# Side-chain replacements in a minibinder against a PepSY domain-containing protein

A threonine on a helix of the target, a PepSY domain-containing protein from Bacillaceae, lies where the first and third helices of a 64-residue minibinder meet its surface. The starting design both hydrogen-bonds to this residue and lays nonpolar side chains against it.

Target sequence: MRKNFSILMITFMLLSVIGCEKNNDESIQGIAYASLTRTEQAALSDKHGVVKKVESIPNNATIFNKNYHKDKLYSVTFNGDNPEEKIVIYIDTKTNKKVGMIGGD

Starting binder sequence: SNELEQVEKLDEVFQQILQNLNPQQDDDVLVQVAQQRAQQAGISPKIFNRFKRIFRRAIKKKKQ

Co-folded model of the target and the binder:
């Protein structure tokens, strides 16, 4: 009577196959989080950042590289404990580098 | 590039204070110390002021 072992093995194999792919948003979020200073990371409530494709870095941002590739530009928004404490990181995915930010005030 | 270098230097200032934090120290005094050290390191007031609230939050979280 070997009724339960085969079902367990099939279930385990199916779970292994399901976990193969991650979307670009998770990769961009990871690059952005890693670009934060230790103080910025300590100030956040959540490591998760909301990724959006954007066309430019806004004029109220600190720009680290003016020659970013506009067609490959993303914003990643990290939340603090209240809505006014957001940190926004701008990533150029052609270079995988932080090219701008909005932080605090 | 100059802005990114100043942000990295400012984080070193903040980390020196946060790593040696005494929970009984007044937060406003800690911010004043950070501001003074940032000025001595050549960090512009504009850059410091952008991170002042982030530093206060890091202090609060470390005191929790």
């Amino acid at each position: 009577m070997r009724k339960n072992f085969s079902i367990l093995m099939i279930t385990f194999m199916l779970l292994s196959v399901i976990g193969c792919e991650k979307n670009n948003d998770e990769s961009i979020q990871g690059i952005a989080y890693a670009s934060l200073t230790r103080t910025e990371q300590a100030a956040l409530s959540d490591k998760h950042g909301v990724v959006k494709k954007v066309e430019s870095i806004p004029n109220n941002a600190t720009i680290f590289n003016k020659n970013y590739h506009k067609d490959k530009l993303y914003s990643v928004t990290f939340n603090g404990d209240n809505p006014e404490e957001k940190i926004v990181i701008y990533i150029d995915t052609k270079t995988n580098k932080k090219v701008g930010m909005i932080g605090g005030d | 590039s100059n802005e990114l270098e100043q942000v990295e230097k400012l984080d070193e200032v903040f980390q020196q204070i946060l790593q040696n934090l005494n929970p009984q120290q007044d937060d406003d005094v800690l911010v004043q110390v950070a501001q003074q050290r940032a000025q001595q390191a050549g960090i512009s007031p504009k850059i410091f002021n952008r991170f002042k609230r982030i530093f206060r939050r890091a202090i609060k979280k470390k005191k929790q």

All structures and binding outcomes described here are computed, not measured. Each trial makes one replacement in the parent sequence, meaning the best design up to that point.

## The start of helix 1 and the middle of helix 3

In trial 1, introducing p.Glu3Tyr into helix 1 of the binder lowers its predicted affinity. Glu3 rests against target loop residues Thr62 and Phe64, whereas the tyrosine meets only Phe64. Helix 3 contacts also shift: despite gains at target Ala43 and Glu85, binder Phe51 leaves target Met101, and binder Ile54 leaves target Thr39 and Gly103. The bulky ring may disturb how the whole binder sits.

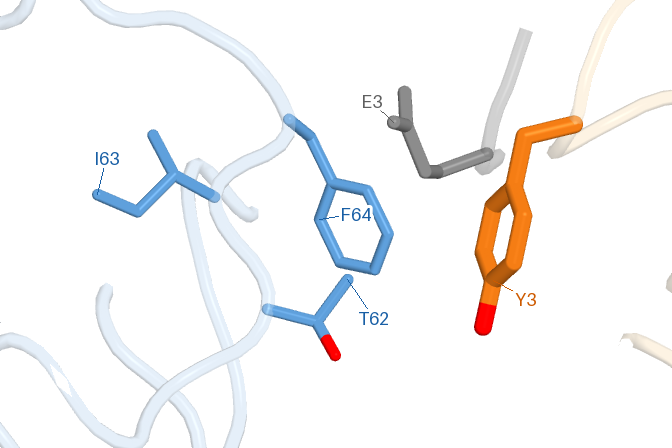
The p.Glu3Tyr replacement, with the old side chain in gray, the new one in orange, and target Thr62, Ile63 and Phe64 in blue. The close-ups each come from a single predicted structure, whose polar contacts are dashed; the description keeps to bonds found in a majority of the models.

In trial 2, the modelled grip of the p.Glu3Met variant neither tightens nor loosens. Methionine also keeps target Phe64 and gives up Thr62, but the helix 3 contacts survive. Losing Thr62 is therefore unlikely to explain the tyrosine result by itself.

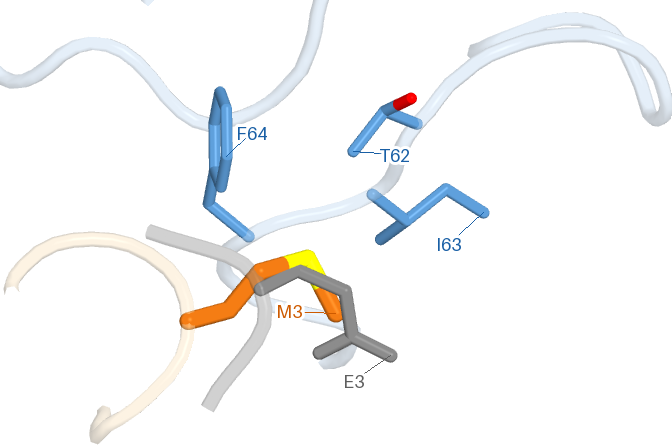
The p.Glu3Met replacement beside target Thr62, Ile63 and Phe64.

After p.Phe55Tyr in helix 3 (trial 3), the binder shows a large loss in predicted affinity. Phe55 only grazes target Thr39. The tyrosine presses against it, while binder Phe14 and Ile54 lose their hold on that threonine, suggesting that the added hydroxyl crowds an occupied spot.

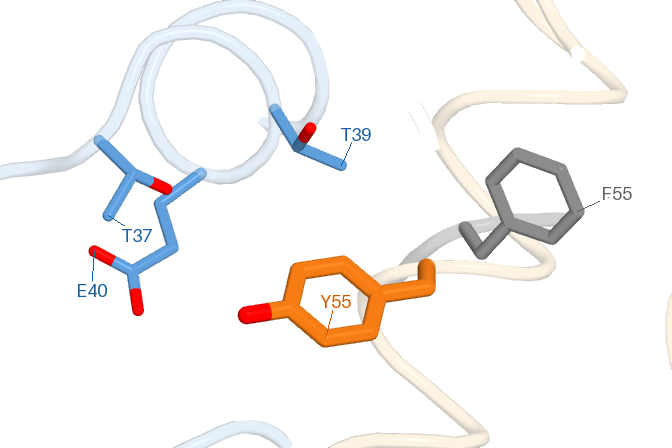
The p.Phe55Tyr replacement with target Thr37, Thr39 and Glu40.

In trial 4, p.Arg57Ile in helix 3 is predicted to make the design bind better. Arg57 forms salt bridges with target Asp81 and Glu85 and lies against Ala43 and Glu85. Isoleucine keeps the packing without the salt bridges, and binder Arg53 gains contact with target Gly104. Exposed salt bridges often yield little once desolvation and lost flexibility are paid for, so a compact nonpolar group may fill this position at lower cost. The replacement is carried forward.

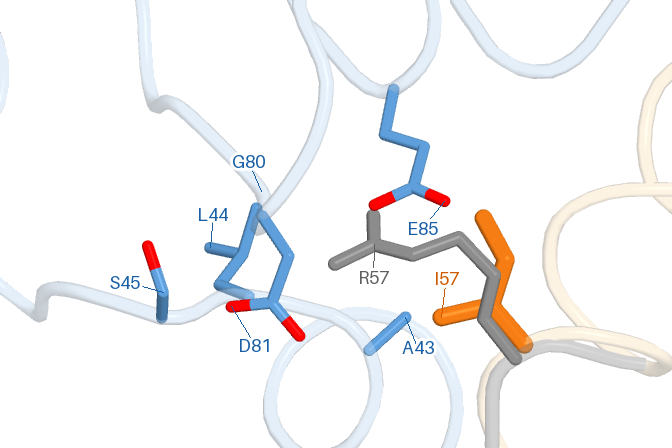
The p.Arg57Ile replacement with target residues including Ala43, Asp81 and Glu85.

## Helix 1 and its neighbours at the Thr39 helix and Phe64 loop

In trial 5, incorporating p.Leu18Ser is not expected to alter affinity relative to the new parent sequence. Leu18, in helix 1, only brushes target Thr39, and serine makes no lasting contact, so there appears to be little to lose.

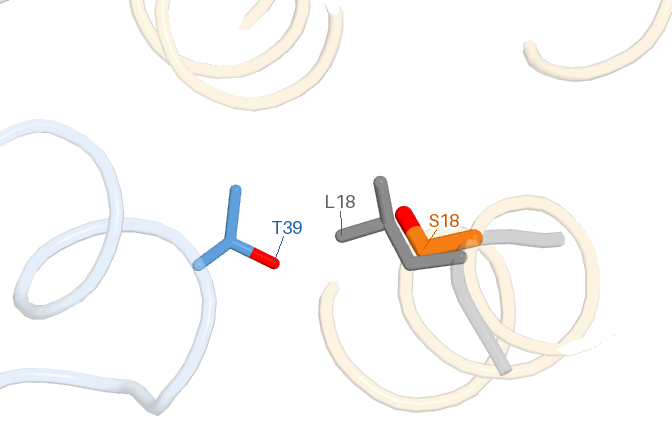
The p.Leu18Ser replacement near target Thr39.

In trial 6, introducing p.Glu3Asp preserves the binder's predicted affinity. In this parent sequence Glu3 touches only target Phe64, and the shorter aspartate retains both that contact and the negative charge.

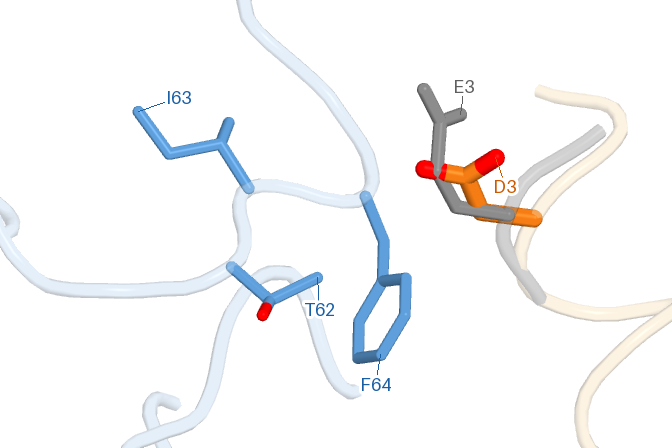
The p.Glu3Asp replacement with target Thr62, Ile63 and Phe64.

In trial 7, the computed grip of the p.Arg50Met variant is about that of the parent sequence. Arg50, in helix 3, hydrogen-bonds to the target's Asn60 backbone and to Thr62, which it also leans on. Methionine exchanges those bonds for packing against Thr62 and Met101. The trade appears even, and arginine stays.

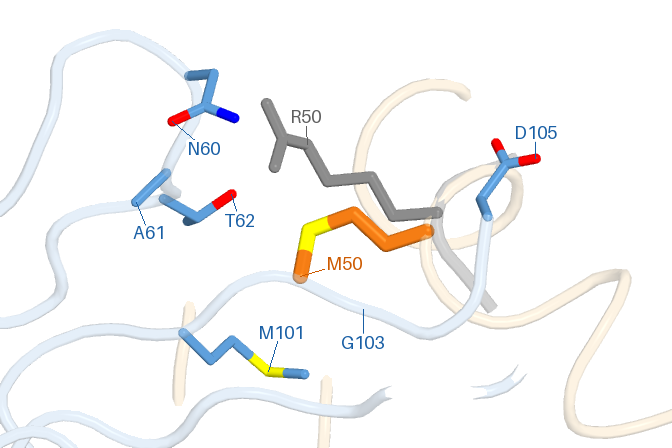
The p.Arg50Met replacement with target residues including Asn60, Thr62 and Met101.

After p.Asp11His in helix 1 (trial 8), predicted affinity falls far below that of the parent sequence. Asp11 hydrogen-bonds to target Thr37 and Thr39 and to the backbone of Arg38 and Thr39. A carboxylate suits this spot at the start of a target helix, where hydroxyls and free backbone amides offer hydrogen bonds. The histidine variant cannot be placed reliably on the target, plausibly because its larger, mostly neutral ring cannot reproduce this network.

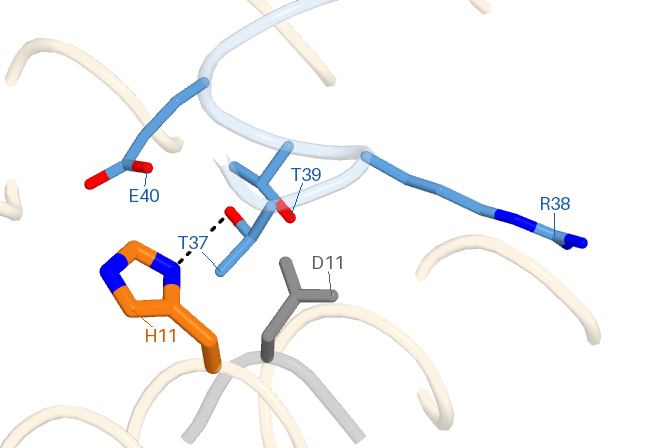
The p.Asp11His replacement with target Thr37, Arg38, Thr39 and Glu40.

In trial 9, p.Leu4Met makes the design a weaker binder in the prediction. Both side chains reach from helix 1 to target Phe64, but with methionine, binder Val7 loses that ring and binder Ile54 loses target Ile87. Leucine's particular shape may support the surrounding packing.

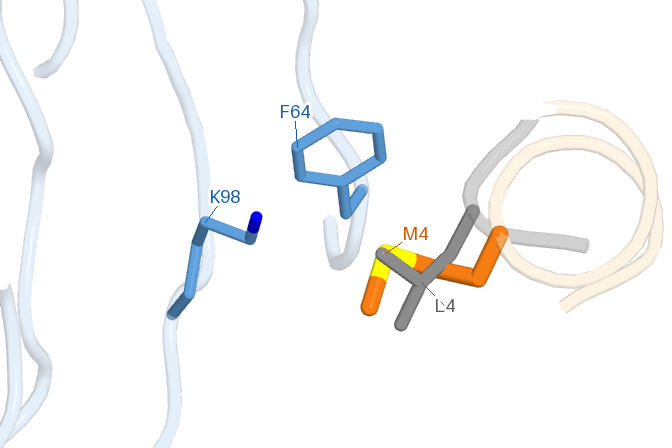
The p.Leu4Met replacement with target Phe64 and Lys98.

In trial 10, incorporating p.Asp11Thr is expected to reduce affinity sharply. Where aspartate bonds to target Thr37, Arg38 and Thr39, the variant has no dependable bound arrangement. Threonine is small and polar, but its neutral hydroxyl apparently cannot stand in for the carboxylate.

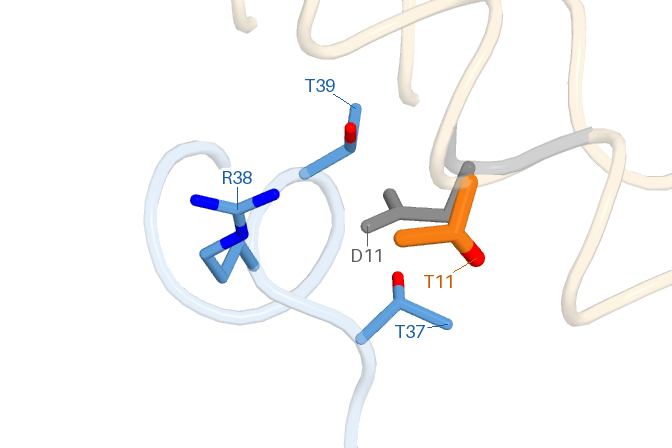
The p.Asp11Thr variant laid onto the parent's pose, with target Thr37, Arg38 and Thr39.

In trial 11, introducing p.Glu3Trp lowers predicted affinity. Tryptophan touches target Phe64 as glutamate does, but binder Leu4 and Val7 both lose that ring, and binder Arg50 shifts its packing from target Thr62 to Met101 and Asp105. With methionine and aspartate tolerated and tyrosine also unfavorable, aromatic bulk is the likely problem at position 3.

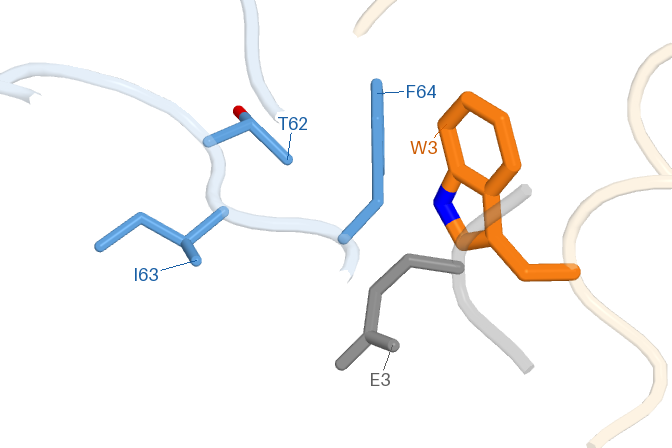
The p.Glu3Trp replacement beside target Thr62, Ile63 and Phe64.

In trial 12, the modelled hold of the p.Gln19Gly variant is essentially unchanged. Gln19 of helix 1 scarcely reaches target Arg38, and glycine has no persistent contact, consistent with a position at the margin of the interface.

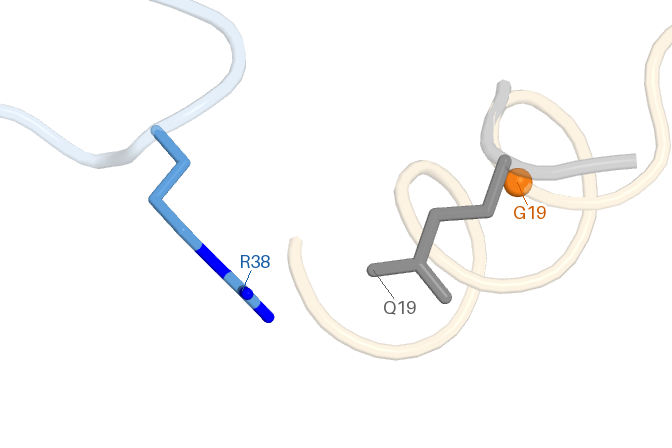
The p.Gln19Gly replacement near target Arg38.

After p.Leu4Ile (trial 13), the binder shows a loss in computed affinity. Isoleucine does not maintain leucine's contact with target Phe64, and binder Glu3 and Val7 lose the ring too. A new hydrogen bond from binder Gln64 to target Asp81 does not appear to compensate. Together with the methionine result, this suggests that position 4 needs a matching shape as well as hydrophobicity.

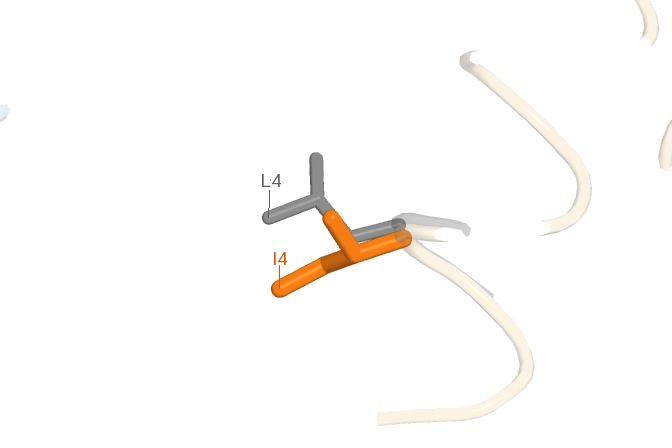
The p.Leu4Ile replacement, with the parent laid onto the new pose and no target residue close enough to draw.

In trial 14, p.Ser1Trp is predicted to make the design bind less well. Ser1, in the loop before helix 1, has only a glancing contact with target Phe64, and tryptophan finds no steady partner. The contacts do not explain the loss.

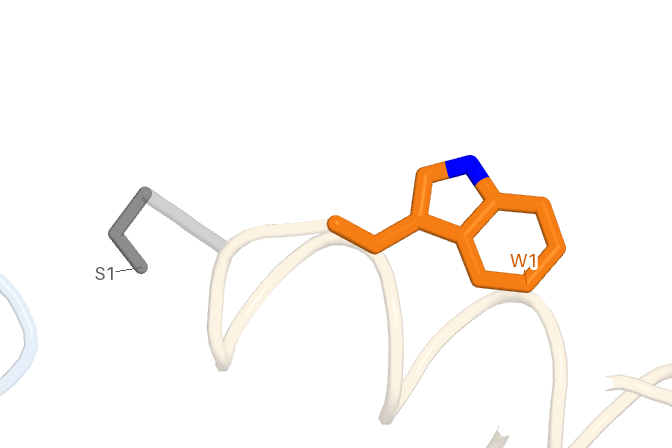
The p.Ser1Trp replacement, with the parent laid onto the new pose and no target residue within drawing range.

In trial 15, incorporating p.Ser1Glu greatly reduces predicted affinity. Glutamate likewise makes no lasting target contact, and binder Ile54 separates from target Ile87. These small changes leave the size of the effect unexplained.

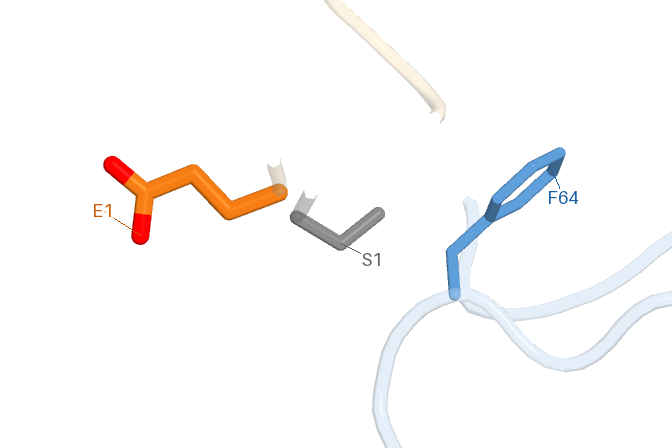
The p.Ser1Glu replacement with target Phe64.

In trial 16, introducing p.Asp11Leu lowers predicted affinity by a wide margin. Leucine branches much as aspartate does, but its side chain cannot hydrogen-bond to target Thr37, Arg38 or Thr39, and the variant's placement is uncertain. Histidine, threonine and leucine thus all point to a need for the carboxylate.

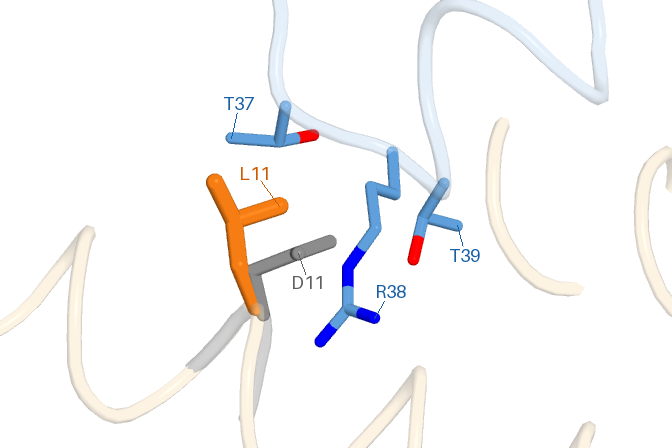
The p.Asp11Leu variant laid onto the parent's pose, with target Thr37, Arg38 and Thr39.

## The target-facing side of helix 3

In trial 17, the predicted grip of the p.Arg53Lys variant is neither firmer nor weaker. Arg53 lies against target Glu84 and Gly104. Lysine keeps the positive charge and the Gly104 contact, so the packing against Glu84 seems dispensable. Arginine remains in the parent sequence.

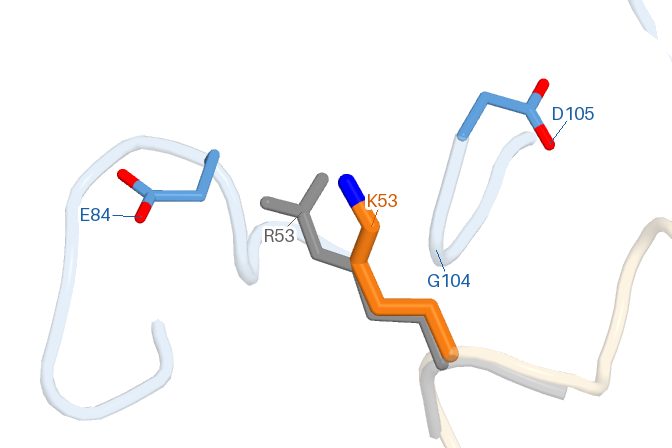
The p.Arg53Lys replacement with target Glu84, Gly104 and Asp105.

After p.Phe55Lys (trial 18), the binder is expected to lose affinity. Lysine hydrogen-bonds to target Thr39, which phenylalanine hardly reaches. However, binder Gln15 loses its own bond to Thr39, binder Phe14 loses its packing there, and binder Asp11 loses its bond to the target's Arg38 backbone. As with tyrosine, a new contact from position 55 seems to displace more useful ones.

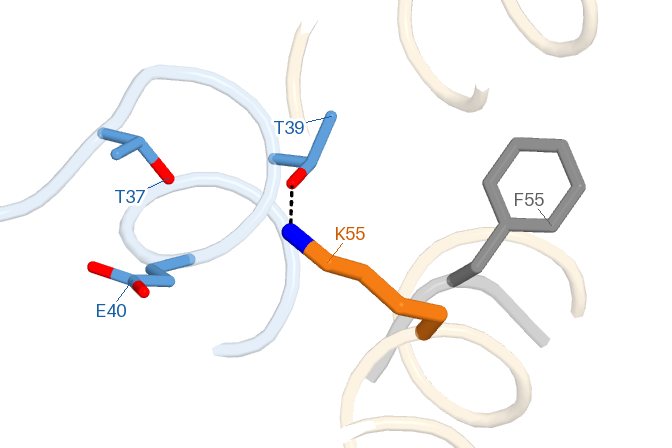
The p.Phe55Lys replacement with target Thr37, Thr39 and Glu40.

In trial 19, p.Arg50Leu makes the design a better binder in the prediction. Leucine gives up arginine's hydrogen bonds to target Asn60 and Thr62 and nestles among Thr62, Phe64, Met101 and Gly103, while its backbone bonds to that of Gly104. Binder Asn49 and Lys52 now meet target Asp105, with Asn49 adding a backbone hydrogen bond, although binder Glu3 and Ile54 lose target Phe64 and Gly104, respectively. Since methionine brings no gain, leucine's shorter, branched shape probably matters, letting the backbones approach over this largely nonpolar patch. The replacement is kept.

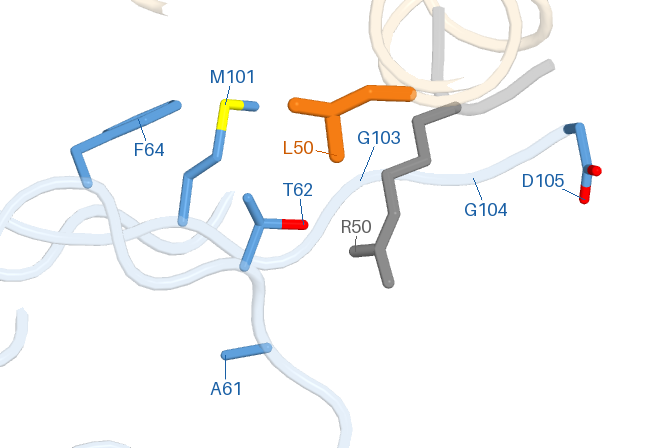
The p.Arg50Leu replacement with target residues including Thr62, Phe64, Met101, Gly103 and Gly104.

## The assembled interface

The best design combines p.Arg57Ile and p.Arg50Leu. It is predicted to bind far better than the starting design, and its interface is modelled with confidence.

Final binder sequence: SNELEQVEKLDEVFQQILQNLNPQQDDDVLVQVAQQRAQQAGISPKIFNLFKRIFRIAIKKKKQ

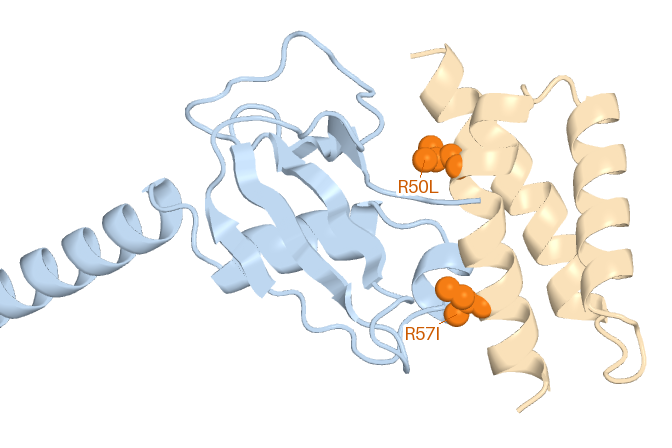
The final complex, with the target in pale blue, the binder in pale orange, and the replaced side chains Leu50 and Ile57 as orange spheres.

On binder helix 1, the predictions favor an aspartate at position 11 to bond with target Thr37, Arg38 and Thr39, accompanied by binder Phe14 and Gln15. They also favor leucine at position 4, over methionine or isoleucine, against target Phe64.

On helix 3, they favor branched nonpolar side chains over arginine at positions 50 and 57: leucine at 50 for the target patch around Phe64 and Met101, and isoleucine at 57 against target Ala43 and Glu85. Binder Phe51 and Ile54 supply the packing between them, and Lys60 and Lys61 form salt bridges with target Glu85 and Asp81, respectively, though no trial tests these four positions.

Binder positions 18 and 19 tolerate the smaller residues tried, and position 53 accepts lysine. The predictions argue against removing the Asp11 carboxylate, placing a large aromatic ring at position 3, exchanging Ser1 for tryptophan or glutamate, and replacing Phe55 with a polar-tipped side chain that intrudes on target Thr39.